# Tuning a nanobody against a Lachnospiraceae DUF6673 protein

Our target was a DUF6673 domain-containing protein from Lachnospiraceae.

Target sequence: MSRWKFGKFEAEVDFTDADFMDALEEAQKELADRSMEIPKVGKKSDIIRAQVGCFAQFFDHIFGPGTSEKMYEGRASLELAIQSAESFSRFGEQEGRRMDDSYSKYYVNRNRQQRRSSPKGQSHNR

Starting nanobody, numbered sequentially along the chain: EVQLVESGGGLVQAGGSLRLSCVASGITISKRLLAWYRQPPGNERDWVATIRSGLKQYADSVKGRFTVSRDNAKNTLYLQMNSLEPEDTATYYCWDWKDDIWGQGTLVTVSS

Computed backbone of the complex, before any changes:
Amino acid sequence: MSRWKFGKFEAEVDFTDADFMDALEEAQKELADRSMEIPKVGKKSDIIRAQVGCFAQFFDHIFGPGTSEKMYEGRASLELAIQSAESFSRFGEQEGRRMDDSYSKYYVNRNRQQRRSSPKGQSHNR
Amino acid sequence: EVQLVESGGGLVQAGGSLRLSCVASGITISKRLLAWYRQPPGNERDWVATIRSGLKQYADSVKGRFTVSRDNAKNTLYLQMNSLEPEDTATYYCWDWKDDIWGQGTLVTVSS
């Protein structure tokens, strides 16, 4: 498990846990669905609060109630909400690459798309 | 259809330990975010701990003393409470986030 932090929130997360990844996928779908329901016209501050609310609900779905309160500390800032989603996405990508690299170390048959072309062995990040 | 049933509460002296159980039916607990809450006499419910696959989290007031866990084969959530203090006196509830279902609660009384 690795630790993710944003604002006053922190948690240990295992991105190799299949049930966690299923929950994450469900939360991502819910976020997309809710984002489609945000009014396109109206008072700008109301639209921003609805947008921030979608991100808040996403994180509360994954980590439980109170998560977004610790992350955002009562601010309804779309920039802060987007930063939190980007932070979590980068964390997930880094953990995915780290675990793929660890798995590859113990997997002696590497005939997938891996080839020796250049460079000696770096292959997989990407 | 979803039911959560807590048990294991009782009277214990300060410094003692108890293990609470929450048996679930109608859901598979390995697929859920579940939590323990407690309601001290005359107060509102307070969050204690959260668990889902790949995640555990604790309130500051119980960190290091309480451990949340589960047994997927028995579909049961546990709360191991150590080093109990009189302020831990409360009715303890388990809660399923997805369906917003609460158990009936189990009373824990910690005497000095």

Every structure here, and every gain, loss or tie in binding, was a computational estimate rather than a measurement.

## 1. Gly54 to Met

Gly54 to Met, in the binder's CDR2, seemed unfavorable to predicted binding. We kept the parent, meaning the best design so far. Methionine replaced a very flexible residue with a long hydrophobic one, but neither design had a reliable pose to explain the result.

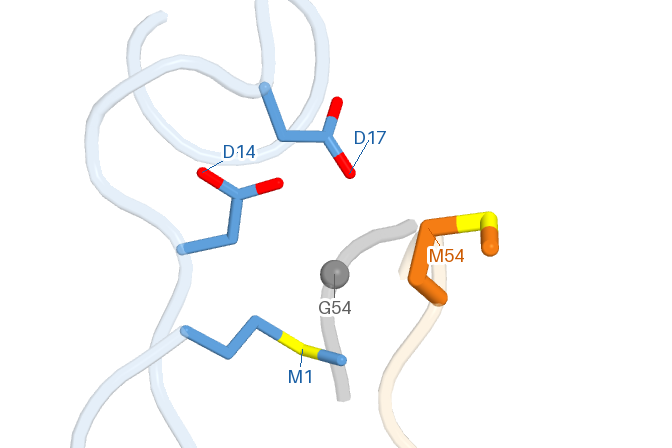
Gly54 to Met near target Met1, Asp14 and Asp17, with the old residue gray, the new one orange and the target's residues blue. Throughout, dashed lines are the polar contacts of just the one model drawn; the text goes by what most predictions agree on, which may be fewer bonds.

## 2. Ser30 to Arg, Arg52 to Gln

Computationally, the candidate carrying Ser30 to Arg and Arg52 to Gln bound less well than the parent. The pair moved a positive charge from CDR2 to CDR1. With its placement uncertain, we could blame neither mutation.

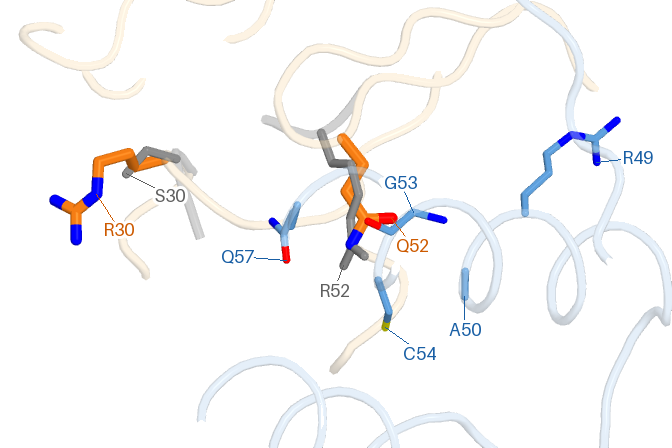
Ser30 to Arg and Arg52 to Gln, the old binder overlaid on the new pose, near target Arg49, Ala50, Gly53, Cys54 and Gln57.

## 3. Ser30 to Val, Ser53 to Arg

Next came Ser30 to Val with Ser53 to Arg, probably a looser binder by the prediction. Two small hydroxyl groups gave way to a branched hydrocarbon in CDR1 and a long cation in CDR2, and no dependable interface emerged.

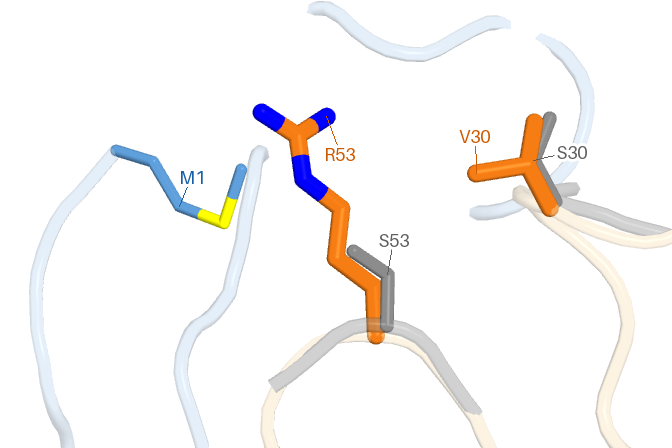
Ser30 to Val and Ser53 to Arg, the old binder overlaid on the new pose, near target Met1.

## 4. Ser30 to Asn, Arg52 to Tyr

Once Ser30 to Asn and Arg52 to Tyr were made, the modelled interaction was undermined. The amide and the phenol could both form hydrogen bonds, but we had no trustworthy contacts for either.

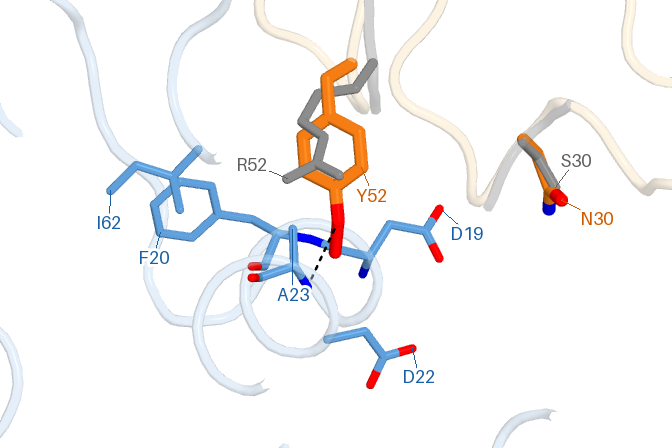
Ser30 to Asn and Arg52 to Tyr, the old binder overlaid on the new pose, near target Asp19, Phe20, Asp22, Ala23 and Ile62.

## 5. Ser53 to Ala

Ser53 to Ala yielded a binder predicted to grip less firmly than the parent. Only a hydroxyl was removed, so perhaps that group was useful, though the unsettled poses could not show how.

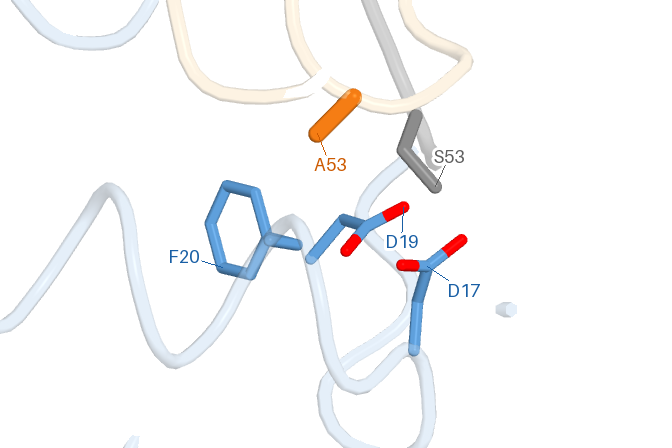
Ser53 to Ala near target Asp17, Asp19 and Phe20.

## 6. Lys31 to Met, Arg52 to Val

With Lys31 to Met and Arg52 to Val in place, the parent remained the better predicted binder. CDR1 and CDR2 each traded a positive charge for a hydrophobic group. Again, there were no secure contacts to interpret.

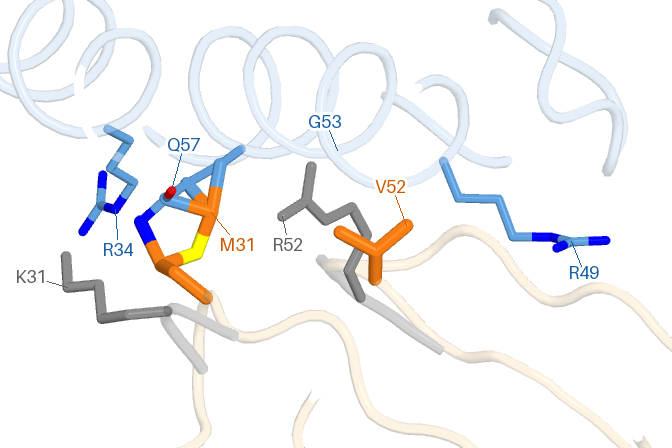
Lys31 to Met and Arg52 to Val, the old binder overlaid on the new pose, near target Arg34, Arg49, Gly53 and Gln57.

## 7. Leu33 to Val

Leu33 to Val appeared to work against computed binding. It shortened a hydrophobic CDR1 side chain, but with the pose unresolved, the reason stayed open.

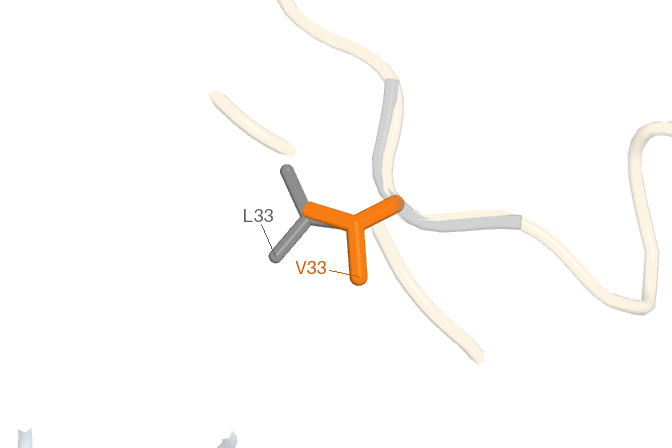
Leu33 to Val, the old binder overlaid on the new pose, with no target residue close enough to draw.

## 8. Lys31 to Gln, Leu55 to Phe

The candidate with Lys31 to Gln and Leu55 to Phe compared unfavorably with the parent in the calculation. It removed a CDR1 charge and added a CDR2 ring. No convincing pose told us which mattered, and the starting sequence stayed the parent.

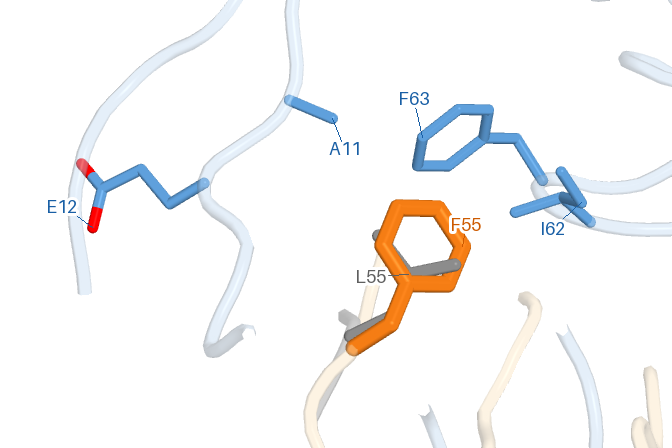
Leu55 to Phe near target Ala11, Glu12, Ile62 and Phe63.

## 9. Ser30 to Arg

Then came Ser30 to Arg alone, probably tighter than the parent according to the model. Now we had a credible pose, in which Arg30 lay against the target's helical Asp19 and formed a salt bridge with it. A long, positive side chain suited that carboxylate and plausibly anchored CDR1.

Remember that candidate 2 had this same arginine alongside Gln52, which suggested that the glutamine had spoiled the benefit. The Arg30 design became the parent.

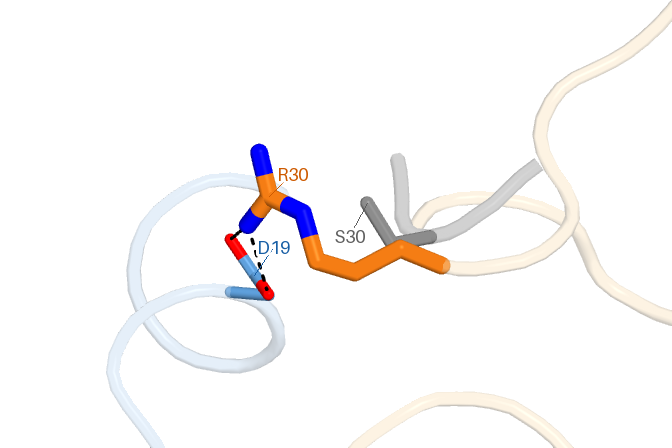
Ser30 to Arg beside target Asp19.

## 10. Arg52 to Lys

After Arg52 to Lys, the predicted interaction was greatly weakened. The parent's Arg52 had hydrogen-bonded to the backbone of target His61 and Ile62, while the candidate had no reliable pose. Lysine kept the charge, so the likely loss was arginine's reach and its multiple hydrogen-bond donors.

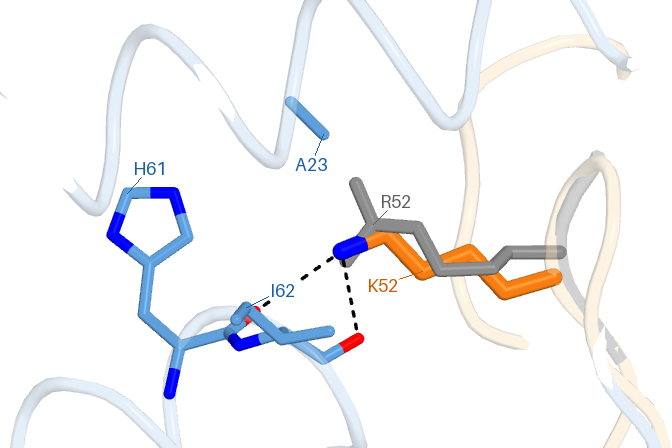
Arg52 to Lys near target Ala23, His61 and Ile62.

## 11. Lys31 to Asn, Leu55 to Phe

Lys31 to Asn with Leu55 to Phe gave a binder expected to hold on less firmly. In the parent, Lys31 had rested against target Asp19, and Leu55 against target Phe20 and Phe63. The candidate's pose became uncertain. Losing a cation beside an aspartate was one possible cause, but neither mutation was isolated.

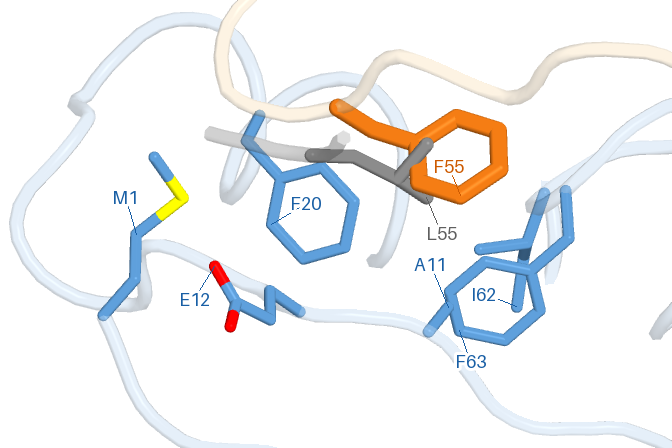
Leu55 to Phe near target Met1, Ala11, Glu12, Phe20, Ile62 and Phe63.

## 12. Arg30 to Thr, Thr50 to Val

When Arg30 to Thr and Thr50 to Val went in, the parent stayed ahead in predicted binding. Threonine could not replace the salt bridge to target Asp19, and Thr50 in CDR2 had only grazed target Phe63. The candidate could not be placed reliably, and either mutation might have contributed.

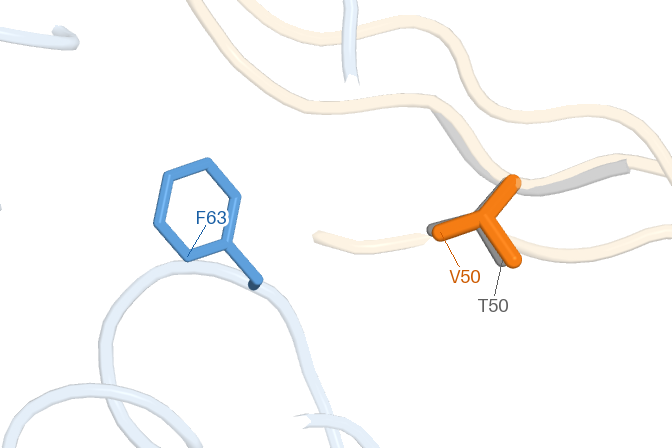
Thr50 to Val, the variant overlaid on the earlier pose, near target Phe63.

## 13. Arg52 to Phe

Arg52 to Phe seemed strongly unfavorable to modelled binding. A phenyl ring could not reproduce the hydrogen bonds to the backbone of target His61 and Ile62, and the pose lost its definition. In this parent, then, neither charge nor bulk alone had substituted for arginine.

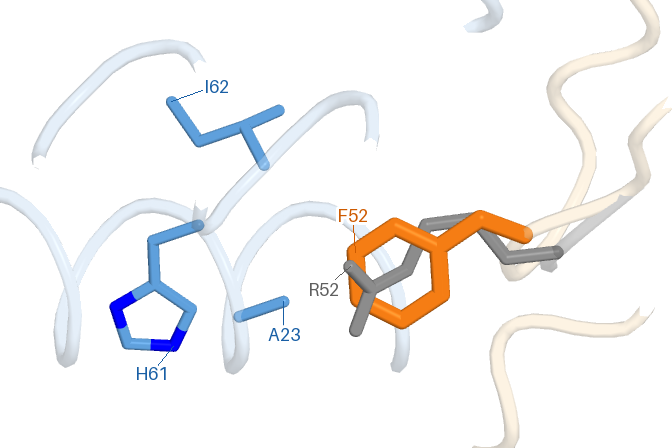
Arg52 to Phe, the variant overlaid on the earlier pose, near target Ala23, His61 and Ile62.

## 14. Arg30 to Val, Gln57 to Tyr

Computationally, the candidate carrying Arg30 to Val and Gln57 to Tyr bound better than the parent. Gln57 in CDR2 had packed against the target's strand residues Phe9 and Ala11. Tyr57 kept both, reached target Phe63 and hydrogen-bonded to its backbone. A ring with a polar tip looked well suited to that spot.

Val30 only brushed target Asp19, but notice that the binder's Lys31 took over the salt bridge, while its Lys56 gained contact with target Glu12. We could not divide the credit, and both mutations were carried forward.

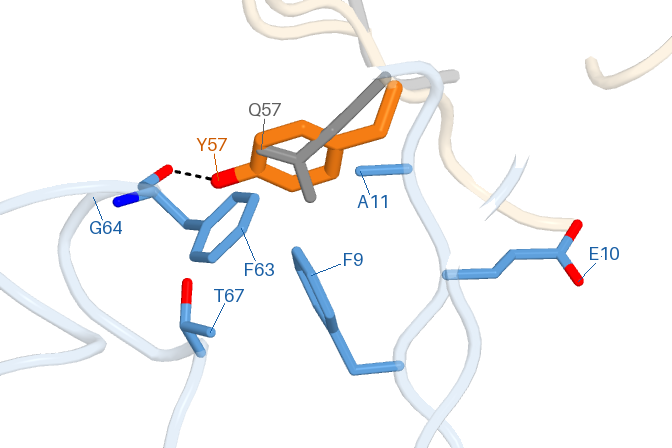
Gln57 to Tyr near target Phe9, Glu10, Ala11, Phe63, Gly64 and Thr67.

## 15. Arg52 to Gly, Leu55 to Phe

Now consider Arg52 to Gly with Leu55 to Phe, probably tighter than the parent in the prediction. Gly52 gave up the hydrogen bonds to target His61 and Ile62 and made no lasting contact. Phe55 kept leucine's partners, target Phe20 and Phe63, and added Val13 and Ile62.

The interface also shifted elsewhere. The binder's Lys31 and Ser53 gained packing against target Asp19, and its Trp47 against target Lys70. Binder Leu33 lost target Phe63, Ser53 lost a hydrogen bond to target Asp17, and Trp97 lost target His61.

So Arg52 was dispensable in this setting. Glycine may have made room for the ring, although the earlier Phe55 candidates had also lacked Lys31 and Tyr57. The pair entered the parent together.

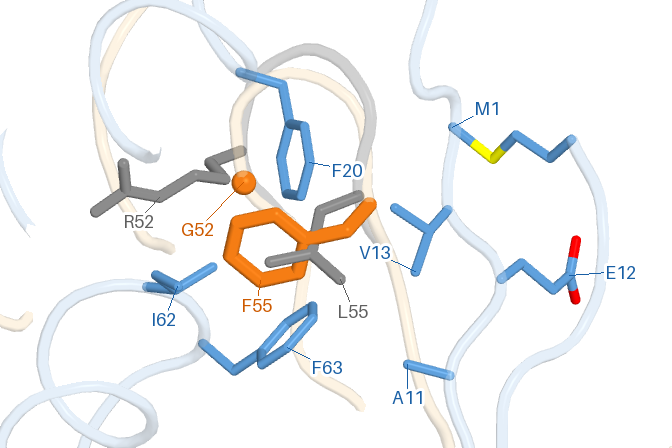
Arg52 to Gly and Leu55 to Phe near target Met1, Ala11, Glu12, Val13, Phe20, Ile62 and Phe63.

## 16. Phe55 to Met, Lys56 to Tyr

Once Phe55 to Met and Lys56 to Tyr were made, the computed interaction was badly undermined. Phe55 had sat in the hydrophobic cluster, and Lys56 had lain against target Met1 and Glu12, with a backbone-to-backbone hydrogen bond to Glu12. No dependable pose remained. Losing the flat ring, the charge beside a glutamate, or both could have been responsible.

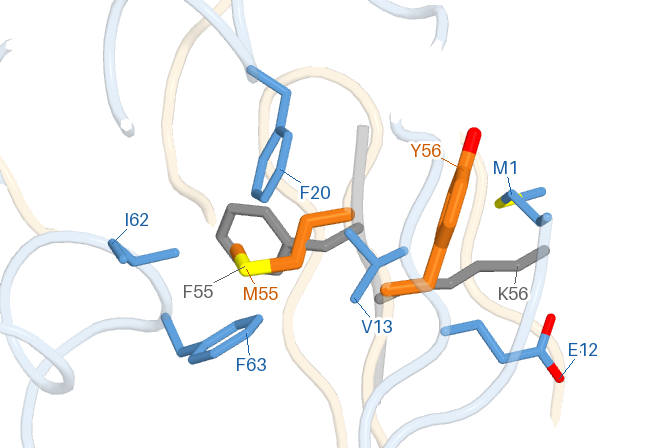
Phe55 to Met and Lys56 to Tyr near target Met1, Glu12, Val13, Phe20, Ile62 and Phe63.

## 17. Gly54 to Glu, Tyr57 to Leu

Gly54 to Glu with Tyr57 to Leu yielded a binder predicted to grip far less firmly, with no settled pose. Gly54 had made a main-chain hydrogen bond to target Asp14, so any side chain might have disturbed that close approach, especially an acidic one. Leucine, meanwhile, lacked the ring and hydroxyl that tyrosine had offered target Phe63. The two effects could not be separated.

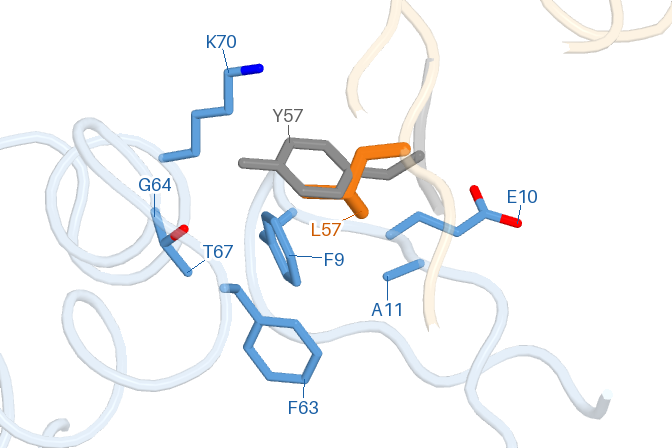
Tyr57 to Leu, the variant overlaid on the earlier pose, near target Phe9, Glu10, Ala11, Phe63, Gly64, Thr67 and Lys70.

## 18. Val30 to Arg, Lys56 to Arg

With Val30 to Arg and Lys56 to Arg, the parent was outperformed in predicted binding. Val30 had by then lost steady contact, and Arg30 reclaimed the salt bridge to target Asp19 from the binder's Lys31. Arg56 kept lysine's packing and backbone hydrogen bond and added a salt bridge to target Glu12. Binder Trp47 let go of target Lys70.

Matching arginines to acidic residues plausibly explained the gain, though neither was tested alone here. Both were carried forward.

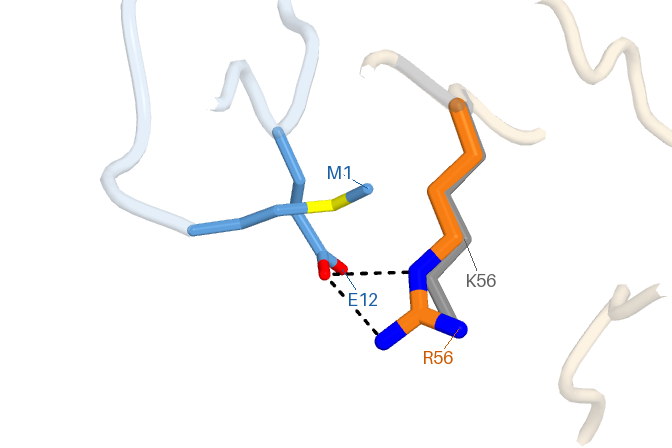
Lys56 to Arg near target Met1 and Glu12.

## 19. Trp97 to Asp

Trp97 to Asp, in CDR3, seemed inconsequential for predicted binding. Tryptophan had covered the target's loop residues Gly64 and Pro65, whereas aspartate only skimmed Pro65. That packing apparently contributed little, and the parent was retained.

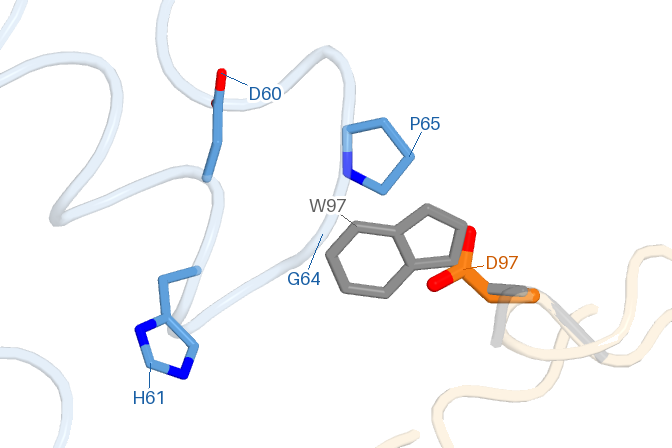
Trp97 to Asp near target Asp60, His61, Gly64 and Pro65.

## The resulting design and its lessons

The best design was candidate 18, with Arg30, Gly52, Phe55, Arg56 and Tyr57. It had a confidently modelled interface and was predicted to bind far better than the start.

Final sequence: EVQLVESGGGLVQAGGSLRLSCVASGITIRKRLLAWYRQPPGNERDWVATIGSGFRYYADSVKGRFTVSRDNAKNTLYLQMNSLEPEDTATYYCWDWKDDIWGQGTLVTVSS

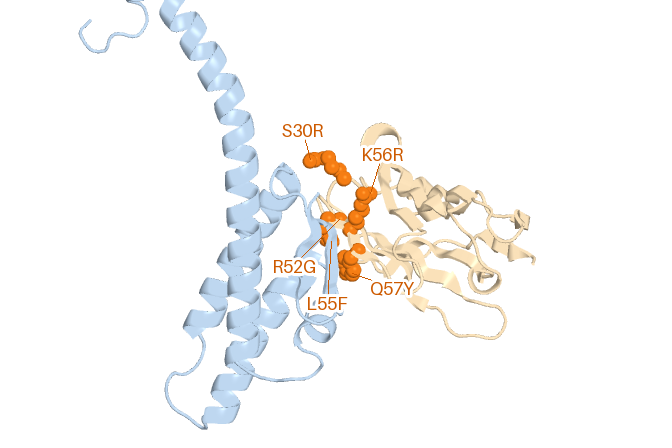
The final complex, with the target pale blue, the binder pale orange and side chains differing from the start as orange spheres.

So what did this target want? The predictions favored a CDR2 with aromatic rings on the hydrophobic patch: Phe55 against target Val13, Phe20, Ile62 and Phe63, and Tyr57 against target Phe9, Ala11 and Phe63, with a hydrogen bond to the Phe63 backbone. Binder Leu33 also met Phe63 in the final model. Alongside the rings, the main chain at Gly54 and Arg56 paired with target Asp14 and Glu12.

Around that core, they favored positive side chains facing the target's acids: Arg30 at Asp19, with Lys31 and Ser53 packed beside it, and Arg56 at Glu12. The binder's unchanged framework Lys63 also bridged to target Glu10.

Position 52 depended on context, with arginine favored alongside Leu55, and glycine succeeding together with Phe55 and Tyr57. The predictions argued against the other residues tried there, against neutralizing Lys31, and against replacing Gly54 or either ring, although much of that evidence came from paired mutations. Position 97 tolerated even a change from tryptophan to aspartate.